# Mutating an antibody Fv against the chaperone NapD

The starting design is an antibody Fv modelled against the β-strands and adjoining loops of NapD, a chaperone from Aeromonadaceae.

Target: MTEHEWHVASLVVYCRPEHMQAAMDAITRLEGVEVPVSSDQGKLVVAIEGPSKRGVVDAIDRIALLDGILSTTLIYHEFAELEAGEEQQ

Starting design: VH: EVQLVQSGAEVKKPGASVKVSCKASGYTFTDYDMHWVRQAPGQGLEWIGGILIKTDLAIYRRKFQGRVTMTADTSTSTVYMELSSLRSEDTAVYYCARLRKQAYDYWGQGTLVTVSS VL: DVQVTQSPSSLSASVGDRVTITCRSSQSLTVSSGISFLSWYLHKPGKAPQLLIYEGSNRASGVPDRFSGSGSGTDFTLTISSLQPEDFATYYCMQSYLFKYTFGQGTKVEIK

Modelled complex:
């Protein structure tokens, strides 16, 4: 059995409707990225998978920086995530 | 306690539509997505689709695309599934189920929909 | 599309027997964090399905210790260590890789 990594994430992306088609075009060109559902009101669900954690994170960051993107929110991810302000309770 | 309570059994003719409701209680409704699964007589479980409640976006199995609509009413904590252009093959028990950690941890009691001429 | 095949389709066993049901996926369901997008359900006629195992091996709340899930990648197993009278049911695995949801065809467990 090969020992290769596989990482996944999904997110909701809100963008300005007039930028949506260009954003979707750019998003779907990214390796391992799909848009399972979208609305014409600028809401997108984006699924990302790939062989490295860095690549998945880089894709999320690229999506967040596209013209017209208002916000990105993770729905699901498999990372042991280091978030801003992480603290043990 | 988490509860999912579905509307009652329906008898429909071919070509009609049916709308099944699923009222959720015991948790924050918008924190979890809701899916629909059916079982026709003598068959296994079949995923129909799900609604991402916070976004009001639904994802459907391709087989049902164009015939199914899933909506949520956050004011009543209720999800609806409407299936149109009914056929005899759509006779089944329909379940709503809450998705958590990519599994269905709570299920409605089921709604029998019978399609007969 | 992710295909999921259960084996066997049915089995007969006695109270106290160890029962093993397998589920094979056409693609890997396990990611580097160790999470597997595979769950197991118990379904009795006239009742709603009941979650037994999530993420490949985690027992759901209230599920007896005799139920365990194992496996990774494409091959998963549900084991009932000592079959009880209430365990007569049809068992389903389900893959839930991202936004794709597929049930296996089911395994009917009958008592003898």
């Amino acid at each position: 059995m090969t020992e290769h990594e596989w990482h996944v994430a999904s997110l909701v992306v809100y963008c300005r409707p007039e930028h949506m088609q260009a954003a979707m075009d750019a998003i779907t060109r990214l390796e391992g990225v799909e848009v399972p559902v979208s609305s014409d009101q600028g809401k997108l669900v984006v699924a990302i998978e790939g062989p490295s954690k860095r690549g998945v994170v880089d894709a999320i960051d690229r999506i967040a920086l596209l013209d017209g993107i208002l916000s990105t929110t993770l729905i699901y991810h498999e990372f042991a995530e280091l978030e801003a302000g992480e603290e043990q309770q | 306690e988490v509860q999912l309570v579905q509307s009652g059994a329906e008898v429909k003719k071919p070509g009609a539509s049916v709308k099944v409701s699923c009222k959720a209680s015991g948790y924050t409704f918008t924190d979890y997505d809701m899916h629909w699964v059916r079982q026709a007589p003598g068959q296994g479980l079949e995923w129909i689709g799900g609604i991402l409640i916070k976004t009001d976006l639904a994802i459907y199995r391709r087989k049902f695309q164009g015939r199914v609509t899933m909506t949520a009413d956050t004011s009543t904590s209720t999800v609806y599934m409407e299936l149109s252009s009914l056929r005899s093959e759509d006779t089944a028990v329909y379940y709503c189920a809450r998705l958590r950690k990519q599994a269905y941890d709570y299920w409605g009691q089921g709604t029998l929909v019978t399609v007969s001429s | 599309d992710v295909q999921v095949t259960q084996s066997p389709s049915s089995l007969s066993a006695s109270v106290g027997d160890r029962v093993t049901i397998t589920c094979r996926s056409s693609q890997s369901l396990t990611v580097s964090s160790g999470i597997s997008f595979l769950s197991w359900y118990l379904h009795k006629p006239g009742k709603a399905p009941q979650l037994l195992i999530y993420e490949g091996s985690n027992r759901a709340s209230g599920v007896p210790d005799r139920f365990s899930g194992s496996g990774s990648g494409t091959d998963f197993t549900l084991t009932i260590s000592s079959l009880q009278p209430e365990d007569f049911a049809t068992y389903y695995c389900m893959q839930s890789y991202l936004f794709k949801y597929t049930f296996g065809q089911g395994t009917k467990v009958e008592i003898k």

Numbering is sequential along each chain; H: and L: mark heavy- and light-chain residues, and target residues have no prefix. CDR-H2 lies against V12, V37, K43 and V45. CDR-L1 meets the stretch from E5 to V8, along with Y76 and E78, while CDR-L3 covers the surface around V8, S10, A47 and E49.

Every structure and outcome here reflects a computer model's reading of the interface, not an experiment. Each variant is made from, and compared with, the best design so far, called the template.

## L:S32→G

With glycine replacing L:S32 in CDR-L1, predicted affinity falls sharply. The serine rests against E5 and H7 and hydrogen-bonds to the W6 backbone through both its main chain and its hydroxyl. The variant cannot be placed reliably, perhaps because glycine removes the hydroxyl and loosens the loop.

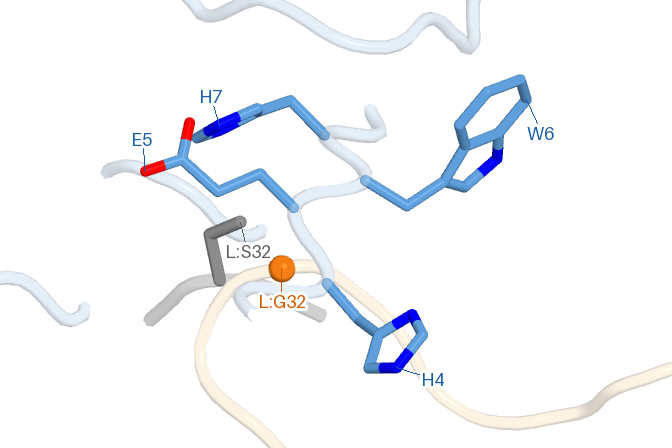
L:S32→G beside E5, W6 and H7, with the old side chain gray, the new one orange and target residues blue. Only one of the repeated predictions is pictured each time, with dashes for its possible hydrogen bonds; a bond that most other predictions lack is treated as absent in the text.

## L:L98→E

Glutamate in place of L:L98, in CDR-L3, is expected to reduce affinity greatly. The leucine touches V8, whereas the variant finds no dependable binding mode. A carboxylate is probably costly to bury beside this nonpolar residue, and nearby E49 may repel it.

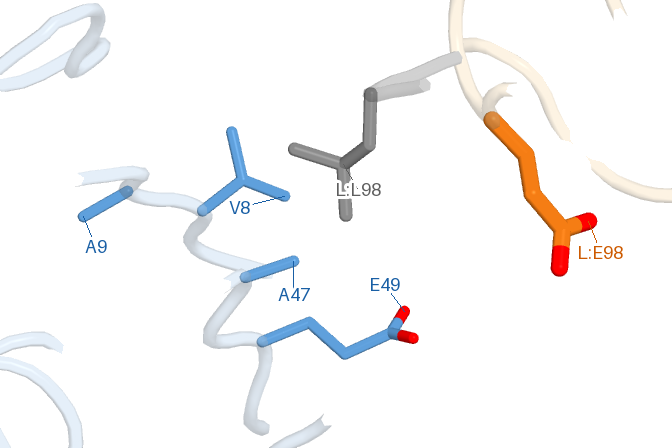
L:L98→E overlaid on the template's pose, near V8, A47 and E49.

## L:F99→L

Changing L:F99 to leucine gives a poorer predicted binder. The CDR-L3 phenylalanine spans S10, P36, V45 and A47, but leucine reaches only S10. Elsewhere, L:L98 gains contact with E49 and L:I35 loses E78. Hydrophobicity alone seems insufficient without the ring's breadth.

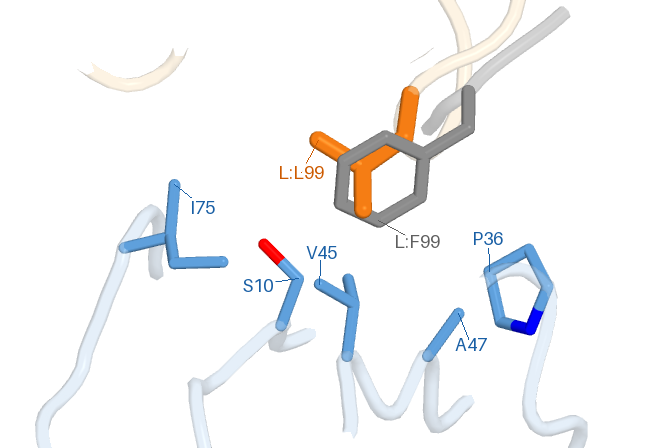
L:F99→L among S10, P36, V45 and A47.

## L:I35→R

Arginine at L:I35 comes out far behind in the prediction. This CDR-L1 isoleucine lies against E78, so a salt bridge might seem possible, yet the variant's placement becomes uncertain. The contacts do not explain why.

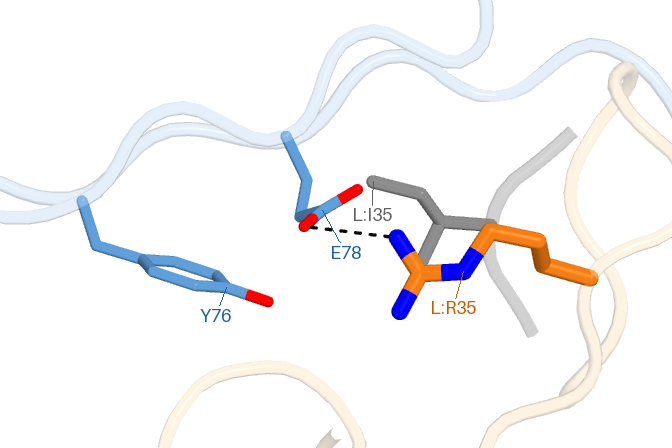
L:I35→R beside Y76 and E78.

## H:L57→I

The variant with isoleucine at H:L57 is expected to be a much weaker binder. The CDR-H2 leucine fits against V37 and K43, while its isomer yields no convincing complex. Size and hydrophobicity hardly change, which suggests that branching next to the backbone fits poorly here.

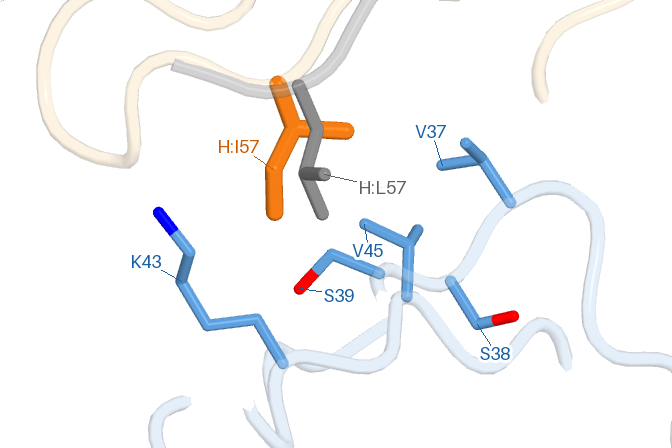
H:L57→I overlaid on the template's pose, near V37, K43 and V45.

## L:Y97→R

Predicted affinity drops steeply when L:Y97 becomes arginine. This CDR-L3 tyrosine hydrogen-bonds to W6 and E49 and lies against V8 and E49. Arginine complements the glutamate's charge, but the model settles on no clear arrangement, possibly because a flexible chain cannot replace the ring.

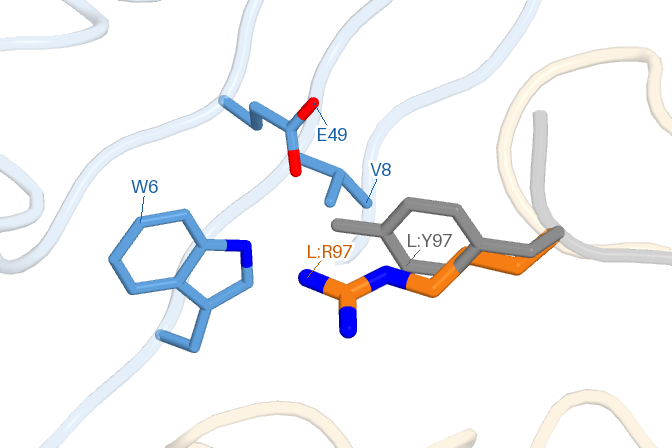
L:Y97→R overlaid on the template's pose, near W6, V8 and E49.

## L:Y97→H

Histidine at the same position makes a far poorer predicted binder. No reliable interface replaces the tyrosine's contacts. Although aromatic and polar, histidine is shorter and probably cannot reach the same hydrogen-bond partners.

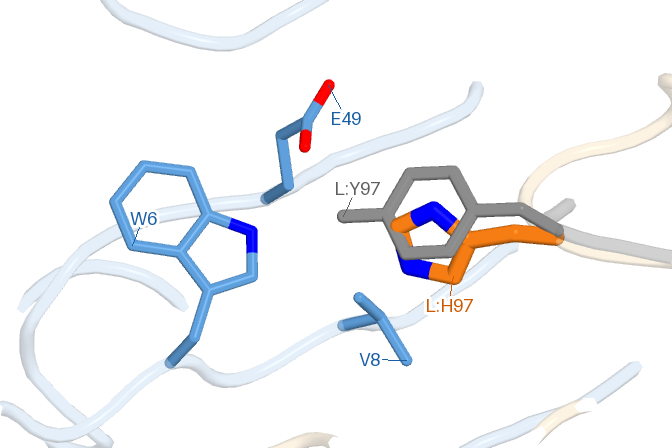
L:Y97→H superimposed on the template's pose, with W6, V8 and E49.

## L:S32→V

Valine at L:S32 is expected to reduce affinity severely. It cannot reproduce the hydroxyl's bond to the W6 backbone, and the Fv's position becomes doubtful. Together with glycine, this points to the hydroxyl as the useful feature.

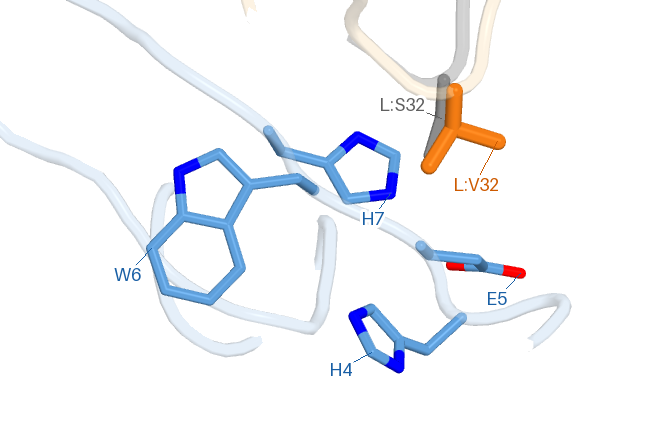
L:S32→V overlaid on the template's pose, near E5, W6 and H7.

## H:L52→H

Replacing H:L52 with histidine leaves the variant far behind in the prediction. The CDR-H2 leucine makes a hydrophobic contact with V45; with histidine, no trustworthy complex emerges. A polar ring is presumably a poor partner for valine.

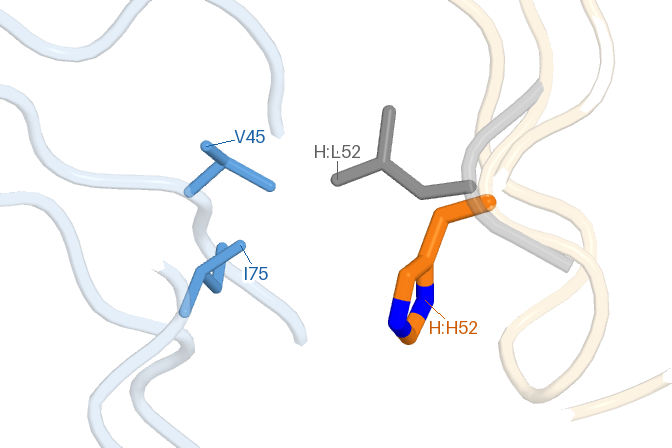
H:L52→H overlaid on the template's pose, near V45 and I75.

## H:T55→F

With phenylalanine replacing H:T55 in CDR-H2, predicted affinity rises sharply. Threonine touches V12 and makes a main-chain hydrogen bond to K43. Phenylalanine keeps both and extends to Y14 and T73, so the gain probably comes from covering more nonpolar surface.

This variant becomes the template. In it, L:L98 touches A47 and E49 as well as V8, and L:S32 keeps its bonds to W6 without resting on E5 or H7.

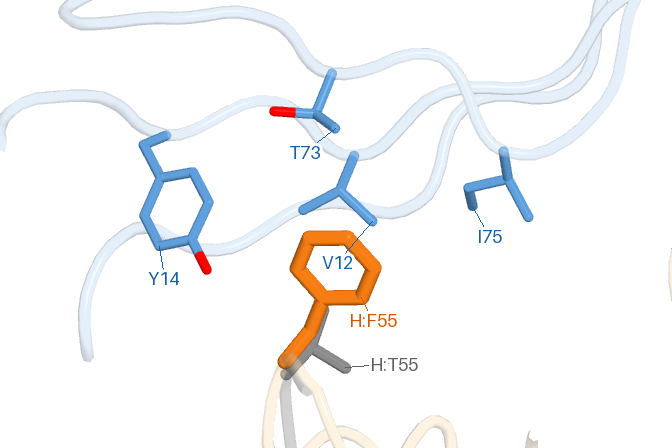
H:T55→F among V12, Y14 and T73.

## L:L98→V

Shortening L:L98 to valine is expected to give a much weaker binder. Leucine spans V8, A47 and E49, whereas the variant has no well-defined placement. The shorter, β-branched side chain may fail to fill that space.

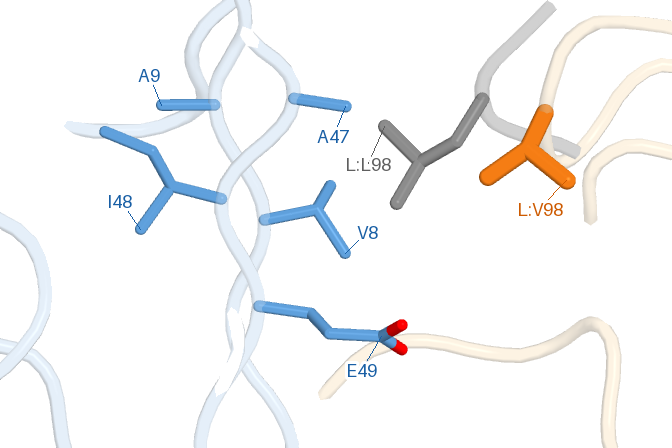
L:L98→V overlaid on the template's pose, near V8, A47 and E49.

## L:Y97→E

Glutamate at L:Y97 brings a large fall in predicted affinity. The hydrogen bonds to W6 and E49 disappear, as does the ring's packing, and a negative charge now sits close to E49. Repulsion likely adds to the cost of losing tyrosine, already seen with arginine and histidine. New contacts from L:S32 to E5 and L:L98 to Y76 do not compensate.

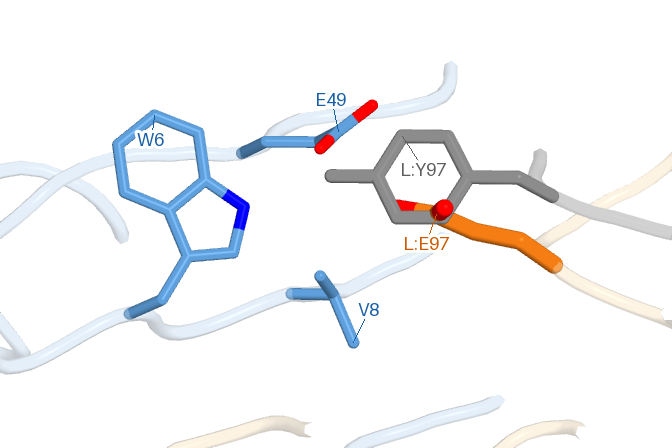
L:Y97→E beside W6, V8 and E49.

## L:S32→L

The variant carrying leucine at L:S32 is a far poorer predicted binder. Leucine keeps the main-chain bond to W6 and adds contact with E5 and H7, but the side-chain hydrogen bond is gone. Glycine, valine and leucine all lack the hydroxyl, which appears to matter more than added packing.

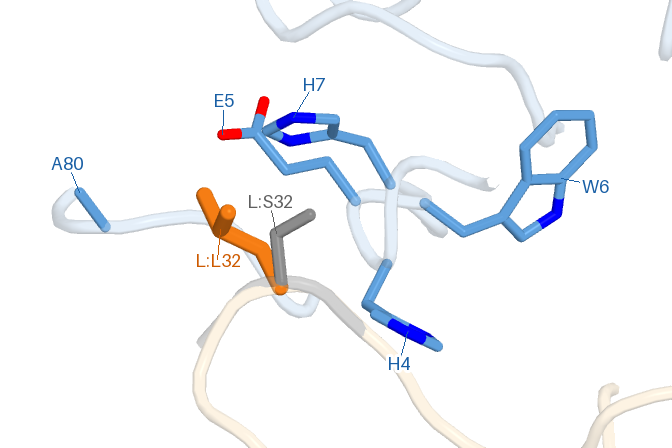
L:S32→L beside E5, W6 and H7.

## L:L98→Y

Tyrosine at L:L98 comes out far behind in the prediction. It retains A47 and E49 and hydrogen-bonds to the backbones of I48 and E49, while L:S32 gains E5. Contact with V8 is lost, however. Given the glutamate and valine results, leucine's particular nonpolar fit seems worth more than extra hydrogen bonds.

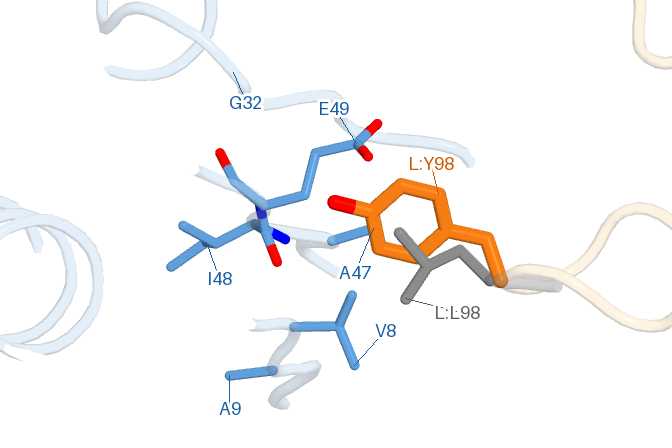
L:L98→Y among V8, A47, I48 and E49.

## H:L99→Y

Mutating H:L99 in CDR-H3 to tyrosine is expected to enhance affinity. Neither residue touches the target consistently, so direct contacts do not explain the gain. Tyrosine might support the loop or the pairing of the chains, but that is conjecture. The mutation joins H:T55→F in the template.

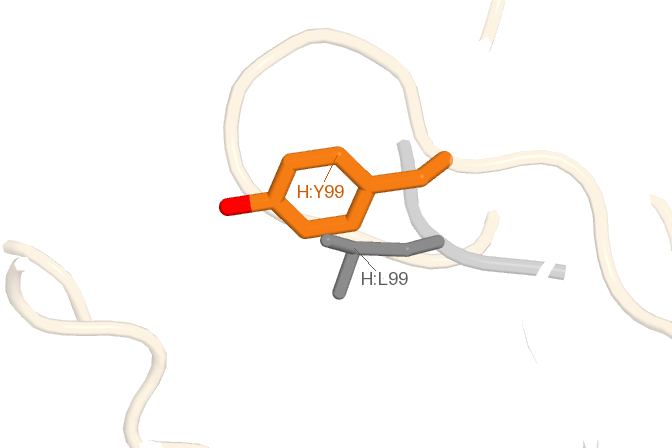
H:L99→Y, with no target residue close enough to be drawn.

## H:L57→E

Predicted affinity falls heavily when H:L57 becomes glutamate. In this template the leucine lies against K43 and V45; the variant cannot be positioned with confidence, despite the chance of pairing with the lysine. As with isoleucine, the likely cause is the loss of a close hydrophobic fit.

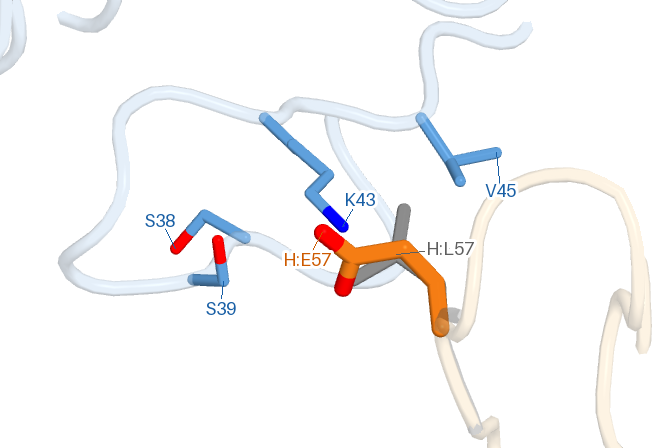
H:L57→E overlaid on the template's pose, near S39, K43 and V45.

## L:V31→W

Tryptophan at L:V31 is expected to make a much weaker binder. The CDR-L1 valine nestles against W6 and V8. Tryptophan keeps V8 but trades W6 for Y76 and E78. Its bulk may disturb the loop where neighbouring L:S32 bonds to the target.

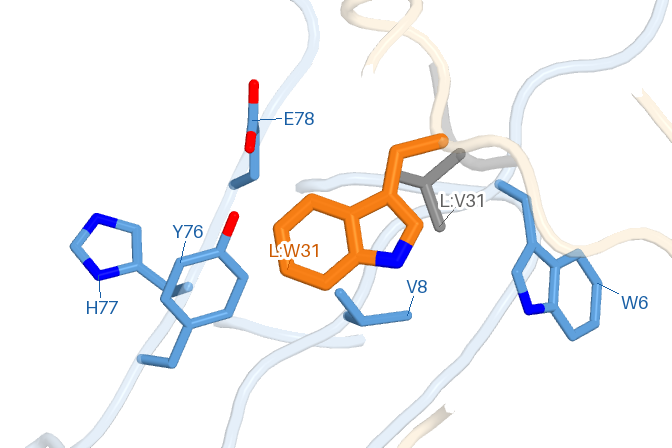
L:V31→W among W6, V8, Y76 and E78.

## H:T55→F/H:L99→Y

The best design overall carries H:T55→F/H:L99→Y and is expected to be a much stronger binder than the starting Fv. Its interface is confidently predicted.

Final design: VH: EVQLVQSGAEVKKPGASVKVSCKASGYTFTDYDMHWVRQAPGQGLEWIGGILIKFDLAIYRRKFQGRVTMTADTSTSTVYMELSSLRSEDTAVYYCARYRKQAYDYWGQGTLVTVSS VL: DVQVTQSPSSLSASVGDRVTITCRSSQSLTVSSGISFLSWYLHKPGKAPQLLIYEGSNRASGVPDRFSGSGSGTDFTLTISSLQPEDFATYYCMQSYLFKYTFGQGTKVEIK

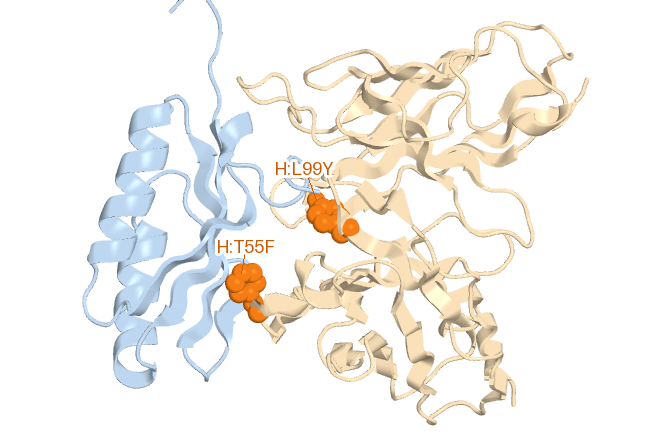
The final complex, with NapD pale blue, the Fv pale orange and the side chains of H:T55→F/H:L99→Y as orange spheres.

In the light chain, the predictions favor a small hydroxyl at L:S32 for the W6 backbone and a compact nonpolar residue at L:V31. CDR-L3 fares best with L:Y97 bridging W6 and E49, L:L98 fitted against V8, A47 and E49, and the broad ring of L:F99 over S10, P36, V45 and A47. Isoleucine is preferred to arginine at L:I35.

In the heavy chain, they favor an aromatic ring at H:F55 across V12, Y14 and T73, leucines at H:L52 and H:L57, and, apparently indirectly, H:Y99. The modelled interface also includes H:I59 on V37, H:Q102 on Y76, L:S33 on E78 and L:F37 on V8 and Y76, though none of these was varied.

The predictions disfavor charged replacements at packing positions, even beside an opposite charge, and removal of the hydrogen-bonding hydroxyls. They also disfavor reshaping side chains that already fit: at this interface, a larger residue comes out ahead where it keeps the existing contacts while reaching new ones.